Researcher: The target is an endonuclease domain-containing protein from Qipengyuania, possibly just one domain of it: MITGPRDTVKRARQLRSEMSVPERILWRHLRGRPRGLKFRRQHPAGAYIIDFYCARLRLAIEVDGWAHDSAETIKRDQAKSAFLRSQGIATTRIPAAAVMDDIEATITRLLDICDARASDLPEQ

The starting binder is a nanobody, numbered sequentially along its chain: EVKLVESGGGLVQPGGSLRLSCAASGSTVSFIFMGWYRQTPGKQRDLVADISSRGRTYYGDSVKGRFTISRDNTKNTVYLQMNSLKPEDTAVYYCYGLSSSLIYYWGQGTQVTVSS

Modelled complex:
């Protein structure tokens, strides 16, 4: 189970109380353990915070924010993904607009991704 | 090496139509999703539409009823039929593919401009 330094854990607790509207909508569905999968929100991982994390699948789920894509934001996202991959964690991104527009379709798409991830993992 | 190659962008009048194509070449990669994002300057990329290898589709609210996504799995090609185009659809359209290993592949983008 990946976790992070004390300062990152404290920041994760704060972010859980400050989730955006799309994050709250998505969490409402993920907390119900779709297909028996347990998700954690605002999960610390090294120096980074994962929006939603499924440990069984080693899968990080990131909701795209409302902010502009800048060169700095792109570089930081690439570094985060590379770090997570080095730890055996796959990352997928969900557009905030998709969550707002059609949460049912978004959950269905996410579960298709979860199935692909489960098939990609070694058998126990 | 996987390359996504977009085509079909351009300038069109409001109410007009365009058809975007995106083909994956040089690849044995299986895509569980293929689709399109679009981006205007100063804004983040928005998912326009995508389609799974099993044919499940998603459309953003602003394009529902006007755009149709389809794919040919045998050619690893995705198409976006864009009808009733509005000035608000003006953007760079990026093809994407999500592999079964959950790696995102992106095209270089094609400009769509809707202007009277």
């Amino acid at each position: 189970m990946i976790t992070g330094p004390r300062d990152t854990v404290k920041r994760a607790r704060q972010l859980r109380s400050e989730m955006s509207v799309p994050e709250r909508i998505l969490w409402r569905h993920l907390r119900g353990r779709p297909r028996g999968l347990k998700f954690r929100r605002q999960h610390p991982a090294g120096a980074y915070i994962i929006d939603f994390y499924c440990a069984r699948l080693r899968l990080a789920i990131e909701v795209d924010g409302w902010a502009h894509d800048s060169a700095e934001t792109i570089k930081r996202d690439q570094a985060k993904s590379a770090f997570l991959r080095s730890q055996g964690i796959a990352t997928t991104r969900i557009p905030a607009a998709a969550v707002m527009d059609d949460i049912e379709a978004t959950i269905t798409r996410l579960l298709d991704i979860c199935d692909a991830r489960a098939s990609d993992l070694p058998e126990q | 090496e996987v390359k996504l190659v977009e085509s079909g962008g351009g300038l069109v009048q409001p109410g007009g139509s365009l058809r975007l194509s995106c083909a994956a070449s040089g690849s044995t990669v299986s895509f569980i999703f293929m689709g399109w994002y679009r981006q205007t300057p100063g804004k983040q990329r928005d998912l326009v539409a995508d389609i799974s290898s099993r044919g499940r589709t998603y459309y953003g609210d602003s394009v529902k009823g006007r755009f149709t996504i389809s794919r040919d799995n045998t050619k690893n090609t995705v198409y976006l039929q864009m009808n009733s185009l509005k000035p608000e659809d003006t953007a760079v359209y990026y093809c994407y593919g999500l592999s079964s290993s959950l790696i995102y592949y992106w095209g270089q983008g094609t400009q769509v401009t809707v202007s009277s």

Where does it sit?

Modeller: Against target helices bearing Ala98, Arg109, Asp112 and Ile113, and a neighbouring strand bearing Thr92 and Arg93. All structures and binding effects here come from computation, not measurement.

Researcher: The opening round is S100F+Y104V, in CDR3. Ser100 grazes target Ala116 and Asp120, while Tyr104 packs against and hydrogen-bonds to target Thr92, also bonding to the Arg93 backbone. What happens?

Modeller: Predicted binding is greatly reduced, and no reliable pose emerges. Valine cannot make those hydrogen bonds, though the bulk added at 100 could also matter.

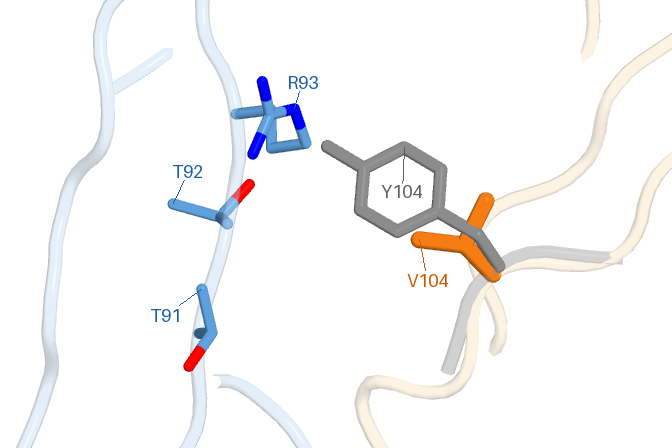
Y104V overlaid on the earlier pose near target Thr91, Thr92 and Arg93, with the old side chain gray, the new orange and target residues blue. Each close-up shows one of several predicted models, with close polar atoms joined by dashes; a bond that most other predictions lack is treated as absent in the text.

Researcher: What about Y58E, in CDR2, where the tyrosine rests on target Ala98?

Modeller: That is expected to hurt badly, leaving the placement uncertain. Glutamate probably sacrifices ring packing while bringing negative charge near target Asp101 and Asp102.

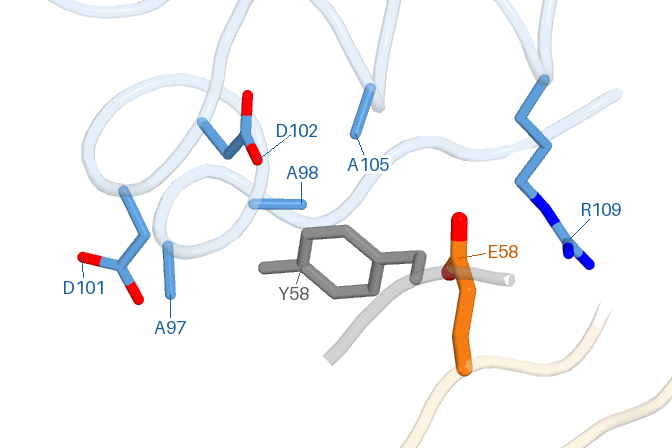
Y58E with target Ala98, Asp101, Asp102 and Ala105.

Researcher: And S100F+Y104F, changing the serine near target Asp120 and the tyrosine bonded to target Thr92 and Arg93?

Modeller: This is expected to be a much weaker binder, with no dependable pose. Keeping the ring at 104 does not rescue the pair. The missing hydroxyl may matter, but so may Phe100.

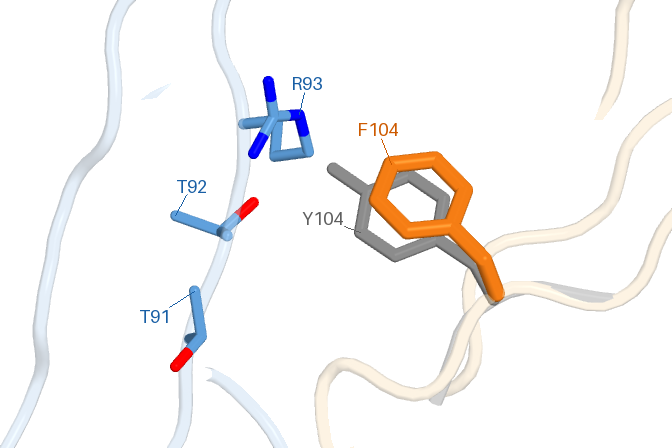
Y104F overlaid on the earlier pose near target Thr91, Thr92 and Arg93.

Researcher: In CDR2, Arg56 lies against target Thr108 and forms a salt bridge with Asp112. How does R56H fare?

Modeller: It is expected to enhance affinity, and becomes the working design. His56 keeps the Thr108 packing and hydrogen-bonds to Asp112. The binder's Ser52 gains a hydrogen bond to that aspartate, and its Arg54 a salt bridge, despite approaching target Arg35. The shorter side chain may let its neighbours share Asp112.

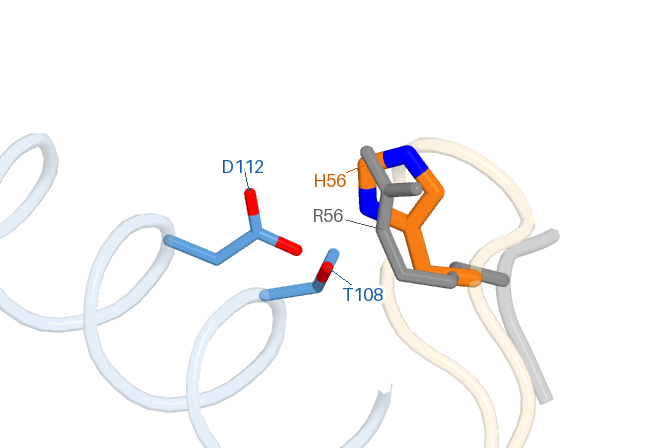
R56H with target Thr108 and Asp112.

Researcher: Next is I32L+H56Y+Y58L. Ile32, in CDR1, touches target Ile113 and Ala116. His56 meets target Thr108 and Asp112, and Tyr58 now bonds to target Asp101 besides touching Ala98.

Modeller: Predicted binding falls steeply, and the pose is unresolved. Crowding at 56, losing the ring at 58 or altered branching at 32 could each be responsible.

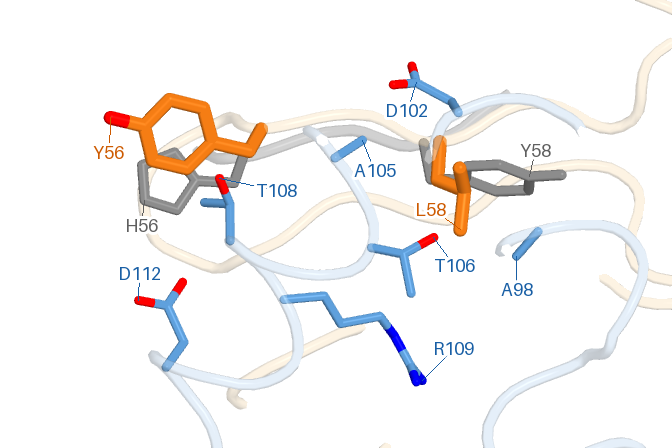
Y58L and H56Y with target Ala98, Thr108, Arg109 and Asp112.

Researcher: What does Y104H do, given the tyrosine's hydrogen bond to target Thr92?

Modeller: It is expected to reduce affinity sharply, with no trustworthy pose. This edit stands alone, so position 104 itself matters. Histidine can hydrogen-bond, but probably lacks tyrosine's reach.

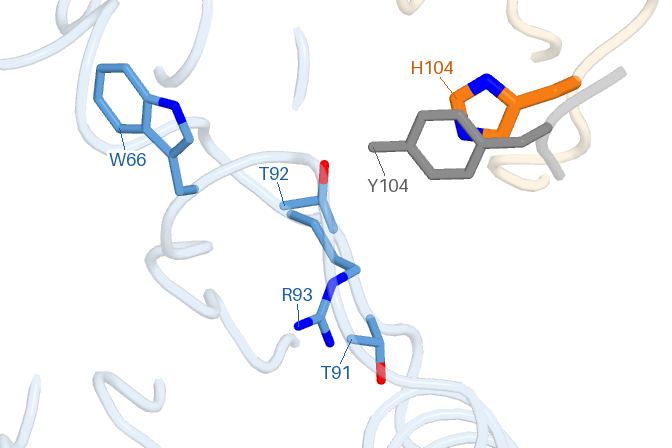
Y104H with target Trp66, Thr92 and Arg93.

Researcher: Then S52D+Y104F? Ser52 hydrogen-bonds to target Asp112, and Tyr104 to target Thr92.

Modeller: The pair is expected to hurt severely, and no clear placement results. Both edits are suspects: one sets a carboxylate beside another, and the other removes a hydroxyl.

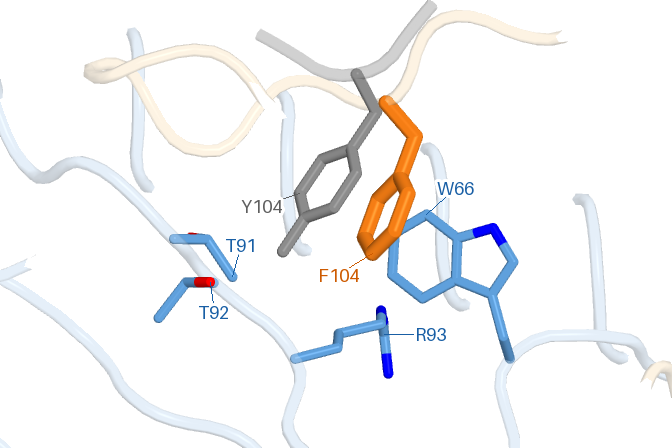
Y104F overlaid on the earlier pose near target Trp66, Thr92 and Arg93.

Researcher: Consider F33V+Y58F. Phe33, in CDR1, covers target Arg109, Asp112 and Ile113. Tyr58 touches target Ala98 and bonds to Asp101.

Modeller: Predicted binding is improved, so both edits enter the working design. Val33 retains Arg109 and Ile113, while the binder's Ser52 and Arg54 now pack against Asp112. Phe58 loses the hydrogen bond but spreads over target Ala98, Asp101, Asp102 and Ala105. Shrinking 33 may make room and the plain ring may seat better, but the credit cannot be divided.

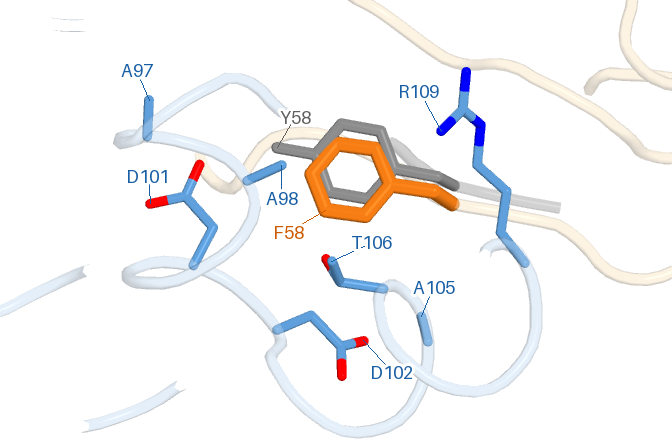
Y58F with target Ala98, Asp101, Asp102 and Ala105.

Researcher: How about R54K, in CDR2? The arginine packs on target Asp112, forms salt bridges with it and Asp115, and lies near target Arg35.

Modeller: Predicted binding is essentially unchanged, and the working design keeps arginine. Lysine reproduces both the attractions and the nearby like charge, which probably explains the tie.

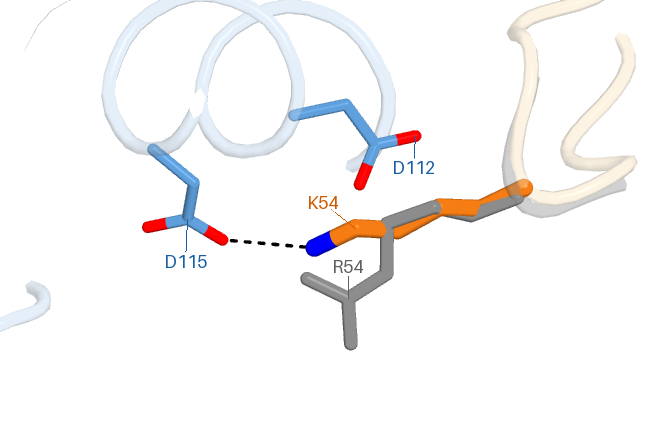
R54K with target Asp112 and Asp115.

Researcher: Now D50T+L98G+L102M. Asp50, in CDR2, has a salt bridge with target Arg109. Both CDR3 leucines touch target Ile113, and Leu102 also meets Ala90.

Modeller: A far weaker binder is expected, without a credible pose. Threonine removes the charge and glycine strips away hydrophobic packing. Either could be costly, and methionine's part is unknown.

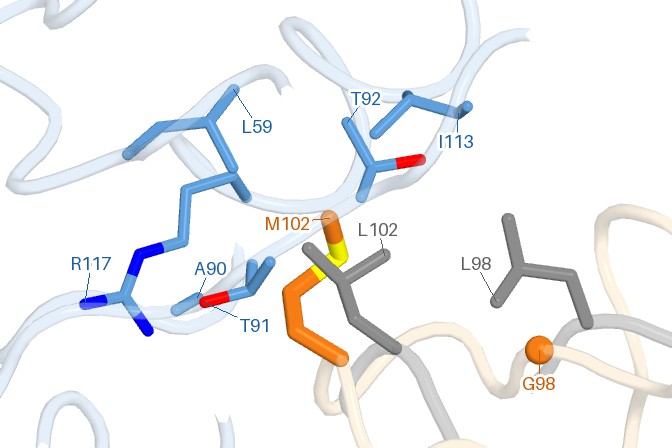
L102M and L98G with target Ala90, Ile113 and Arg117.

Researcher: What of I32V+R54H+S100T? Ile32 sits on target Ile113 and Ala116, Arg54 pairs with target Asp112 and Asp115 near Arg35, and Ser100 brushes target Asp120.

Modeller: Together they are expected to help, and the working design takes all three. Val32 keeps its partners and adds Asp112. His54 packs on Asp112, giving up the salt bridges but also the like charge near Arg35. Thr100 only skims Ala116 and Asp120. Closer fit or less repulsion might explain the gain, though no edit is isolated.

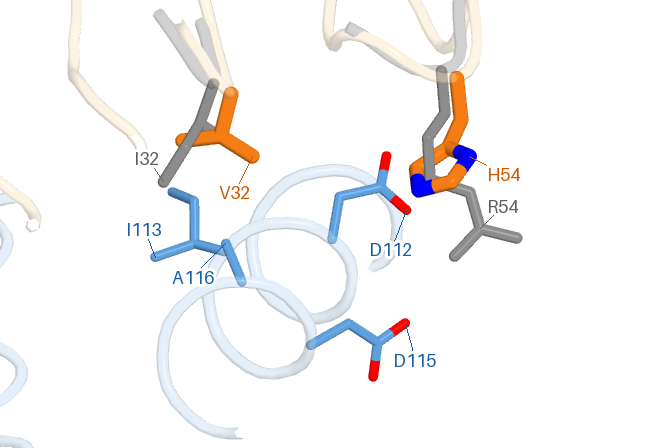
I32V and R54H with target Asp112, Ile113, Asp115 and Ala116.

Researcher: And S52K+F58Y? Ser52 bonds to and packs against target Asp112, while Phe58 spans target Ala98, Asp101, Asp102, Ala105 and Arg109.

Modeller: Predicted binding is much reduced, with no settled pose. Earlier designs accommodated Tyr58, so I suspect the lysine, which may be too long for this spot.

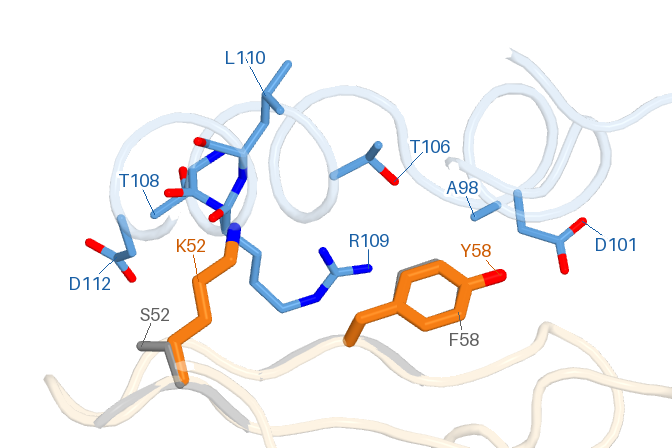
F58Y and S52K overlaid on the earlier pose near target Ala98, Asp101, Arg109 and Asp112.

Researcher: What about S52K+T100K, replacing that serine on target Asp112 and the threonine skimming target Ala116 and Asp120?

Modeller: These are expected to reduce affinity drastically, leaving the pose undetermined. The recurrence of Lys52 suggests that space matters more there than complementary charge, though it never appears alone.

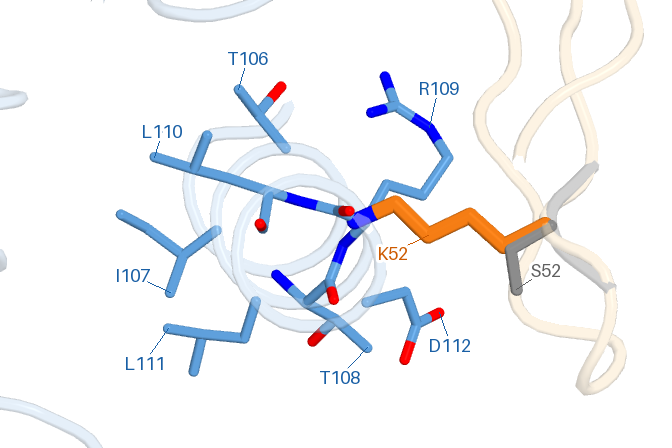
S52K overlaid on the earlier pose near target Thr108, Arg109 and Asp112.

Researcher: Asp50 packs against target Arg109 and pairs with its charge. What follows from D50S?

Modeller: It is expected to hurt greatly, and no convincing pose remains. With nothing else changed, this points to the salt bridge as an anchor that a neutral hydroxyl cannot replace.

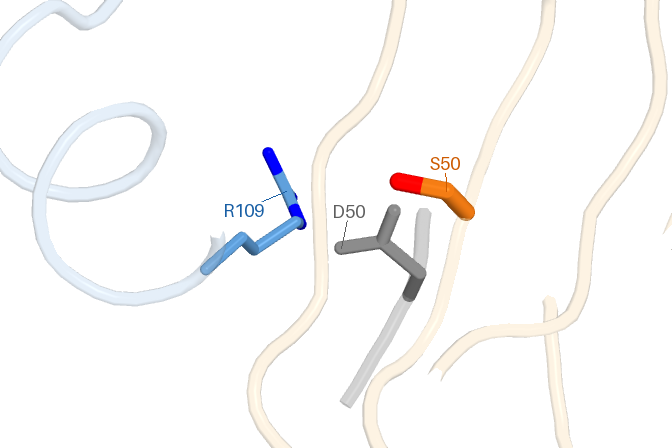
D50S with target Arg109.

Researcher: And S101R, in CDR3, where the serine makes only glancing contact with target Asp120?

Modeller: Predicted binding is about the same, so the working design keeps serine. Arginine packs against Asp120 without a salt bridge, perhaps too peripherally to matter.

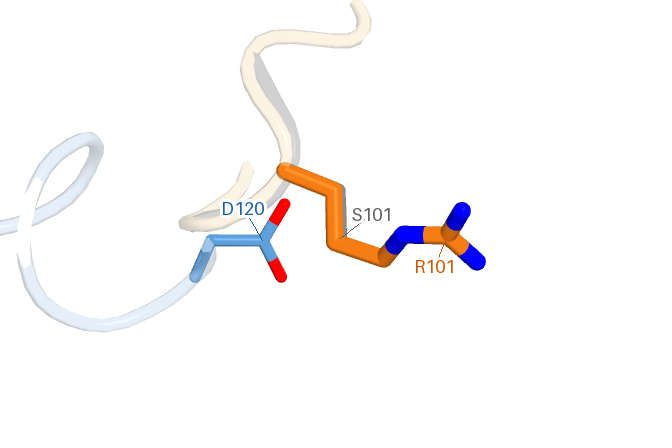
S101R with target Asp120.

Researcher: How does V32Y fare, with the valine nestled against target Asp112, Ile113 and Ala116?

Modeller: A much weaker binder is expected, with no secure placement. Tyrosine is probably too bulky for a spot that accommodates valine or isoleucine.

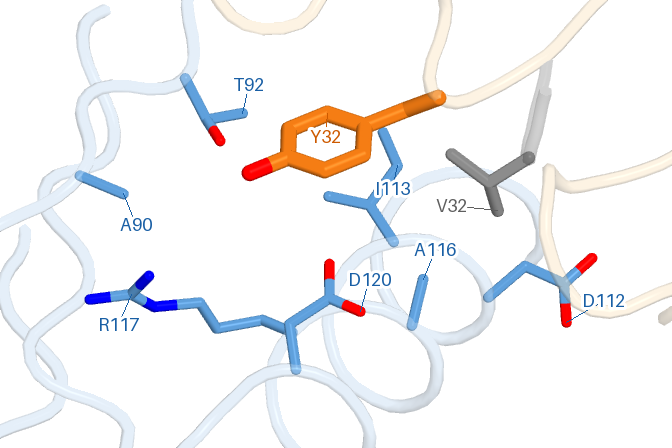
V32Y with target Asp112, Ile113 and Ala116.

Researcher: Which design is best overall?

Modeller: The one carrying I32V+F33V+R54H+R56H+Y58F+S100T. It has a confidently modelled interface and is expected to be a much stronger binder than the start: EVKLVESGGGLVQPGGSLRLSCAASGSTVSFVVMGWYRQTPGKQRDLVADISSHGHTFYGDSVKGRFTISRDNTKNTVYLQMNSLKPEDTAVYYCYGLSTSLIYYWGQGTQVTVSS

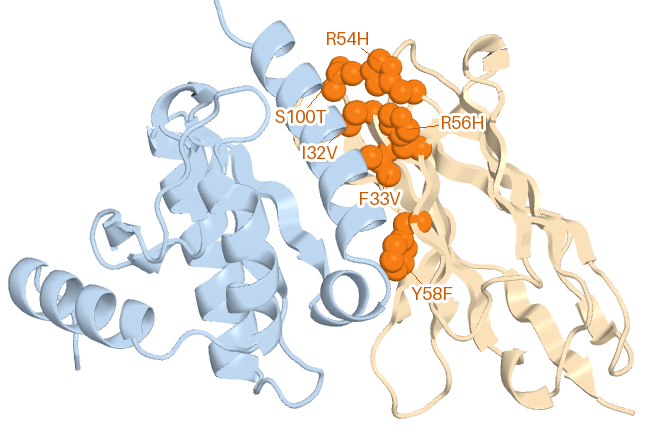
The final complex, with the target pale blue, the binder pale orange and side chains differing from the start as orange spheres.

Researcher: What does this target want from a binder?

Modeller: The predictions favor aspartate at binder position 50 for target Arg109, and tyrosine at 104 for target Thr92 and the Arg93 backbone. Around target Asp112 they favor a small serine at 52 and histidines at 54 and 56. Target Ile113 is covered by the binder's compact Val32 and Val33 and by Leu98 and Leu102, while an aromatic ring at 58 suits the surface around target Ala98 and Ala105.

They disfavor neutralizing 50, shortening 104, an acid at 58 and a large ring at 32. Charge at 52 also looks risky, although that evidence comes only from combined edits.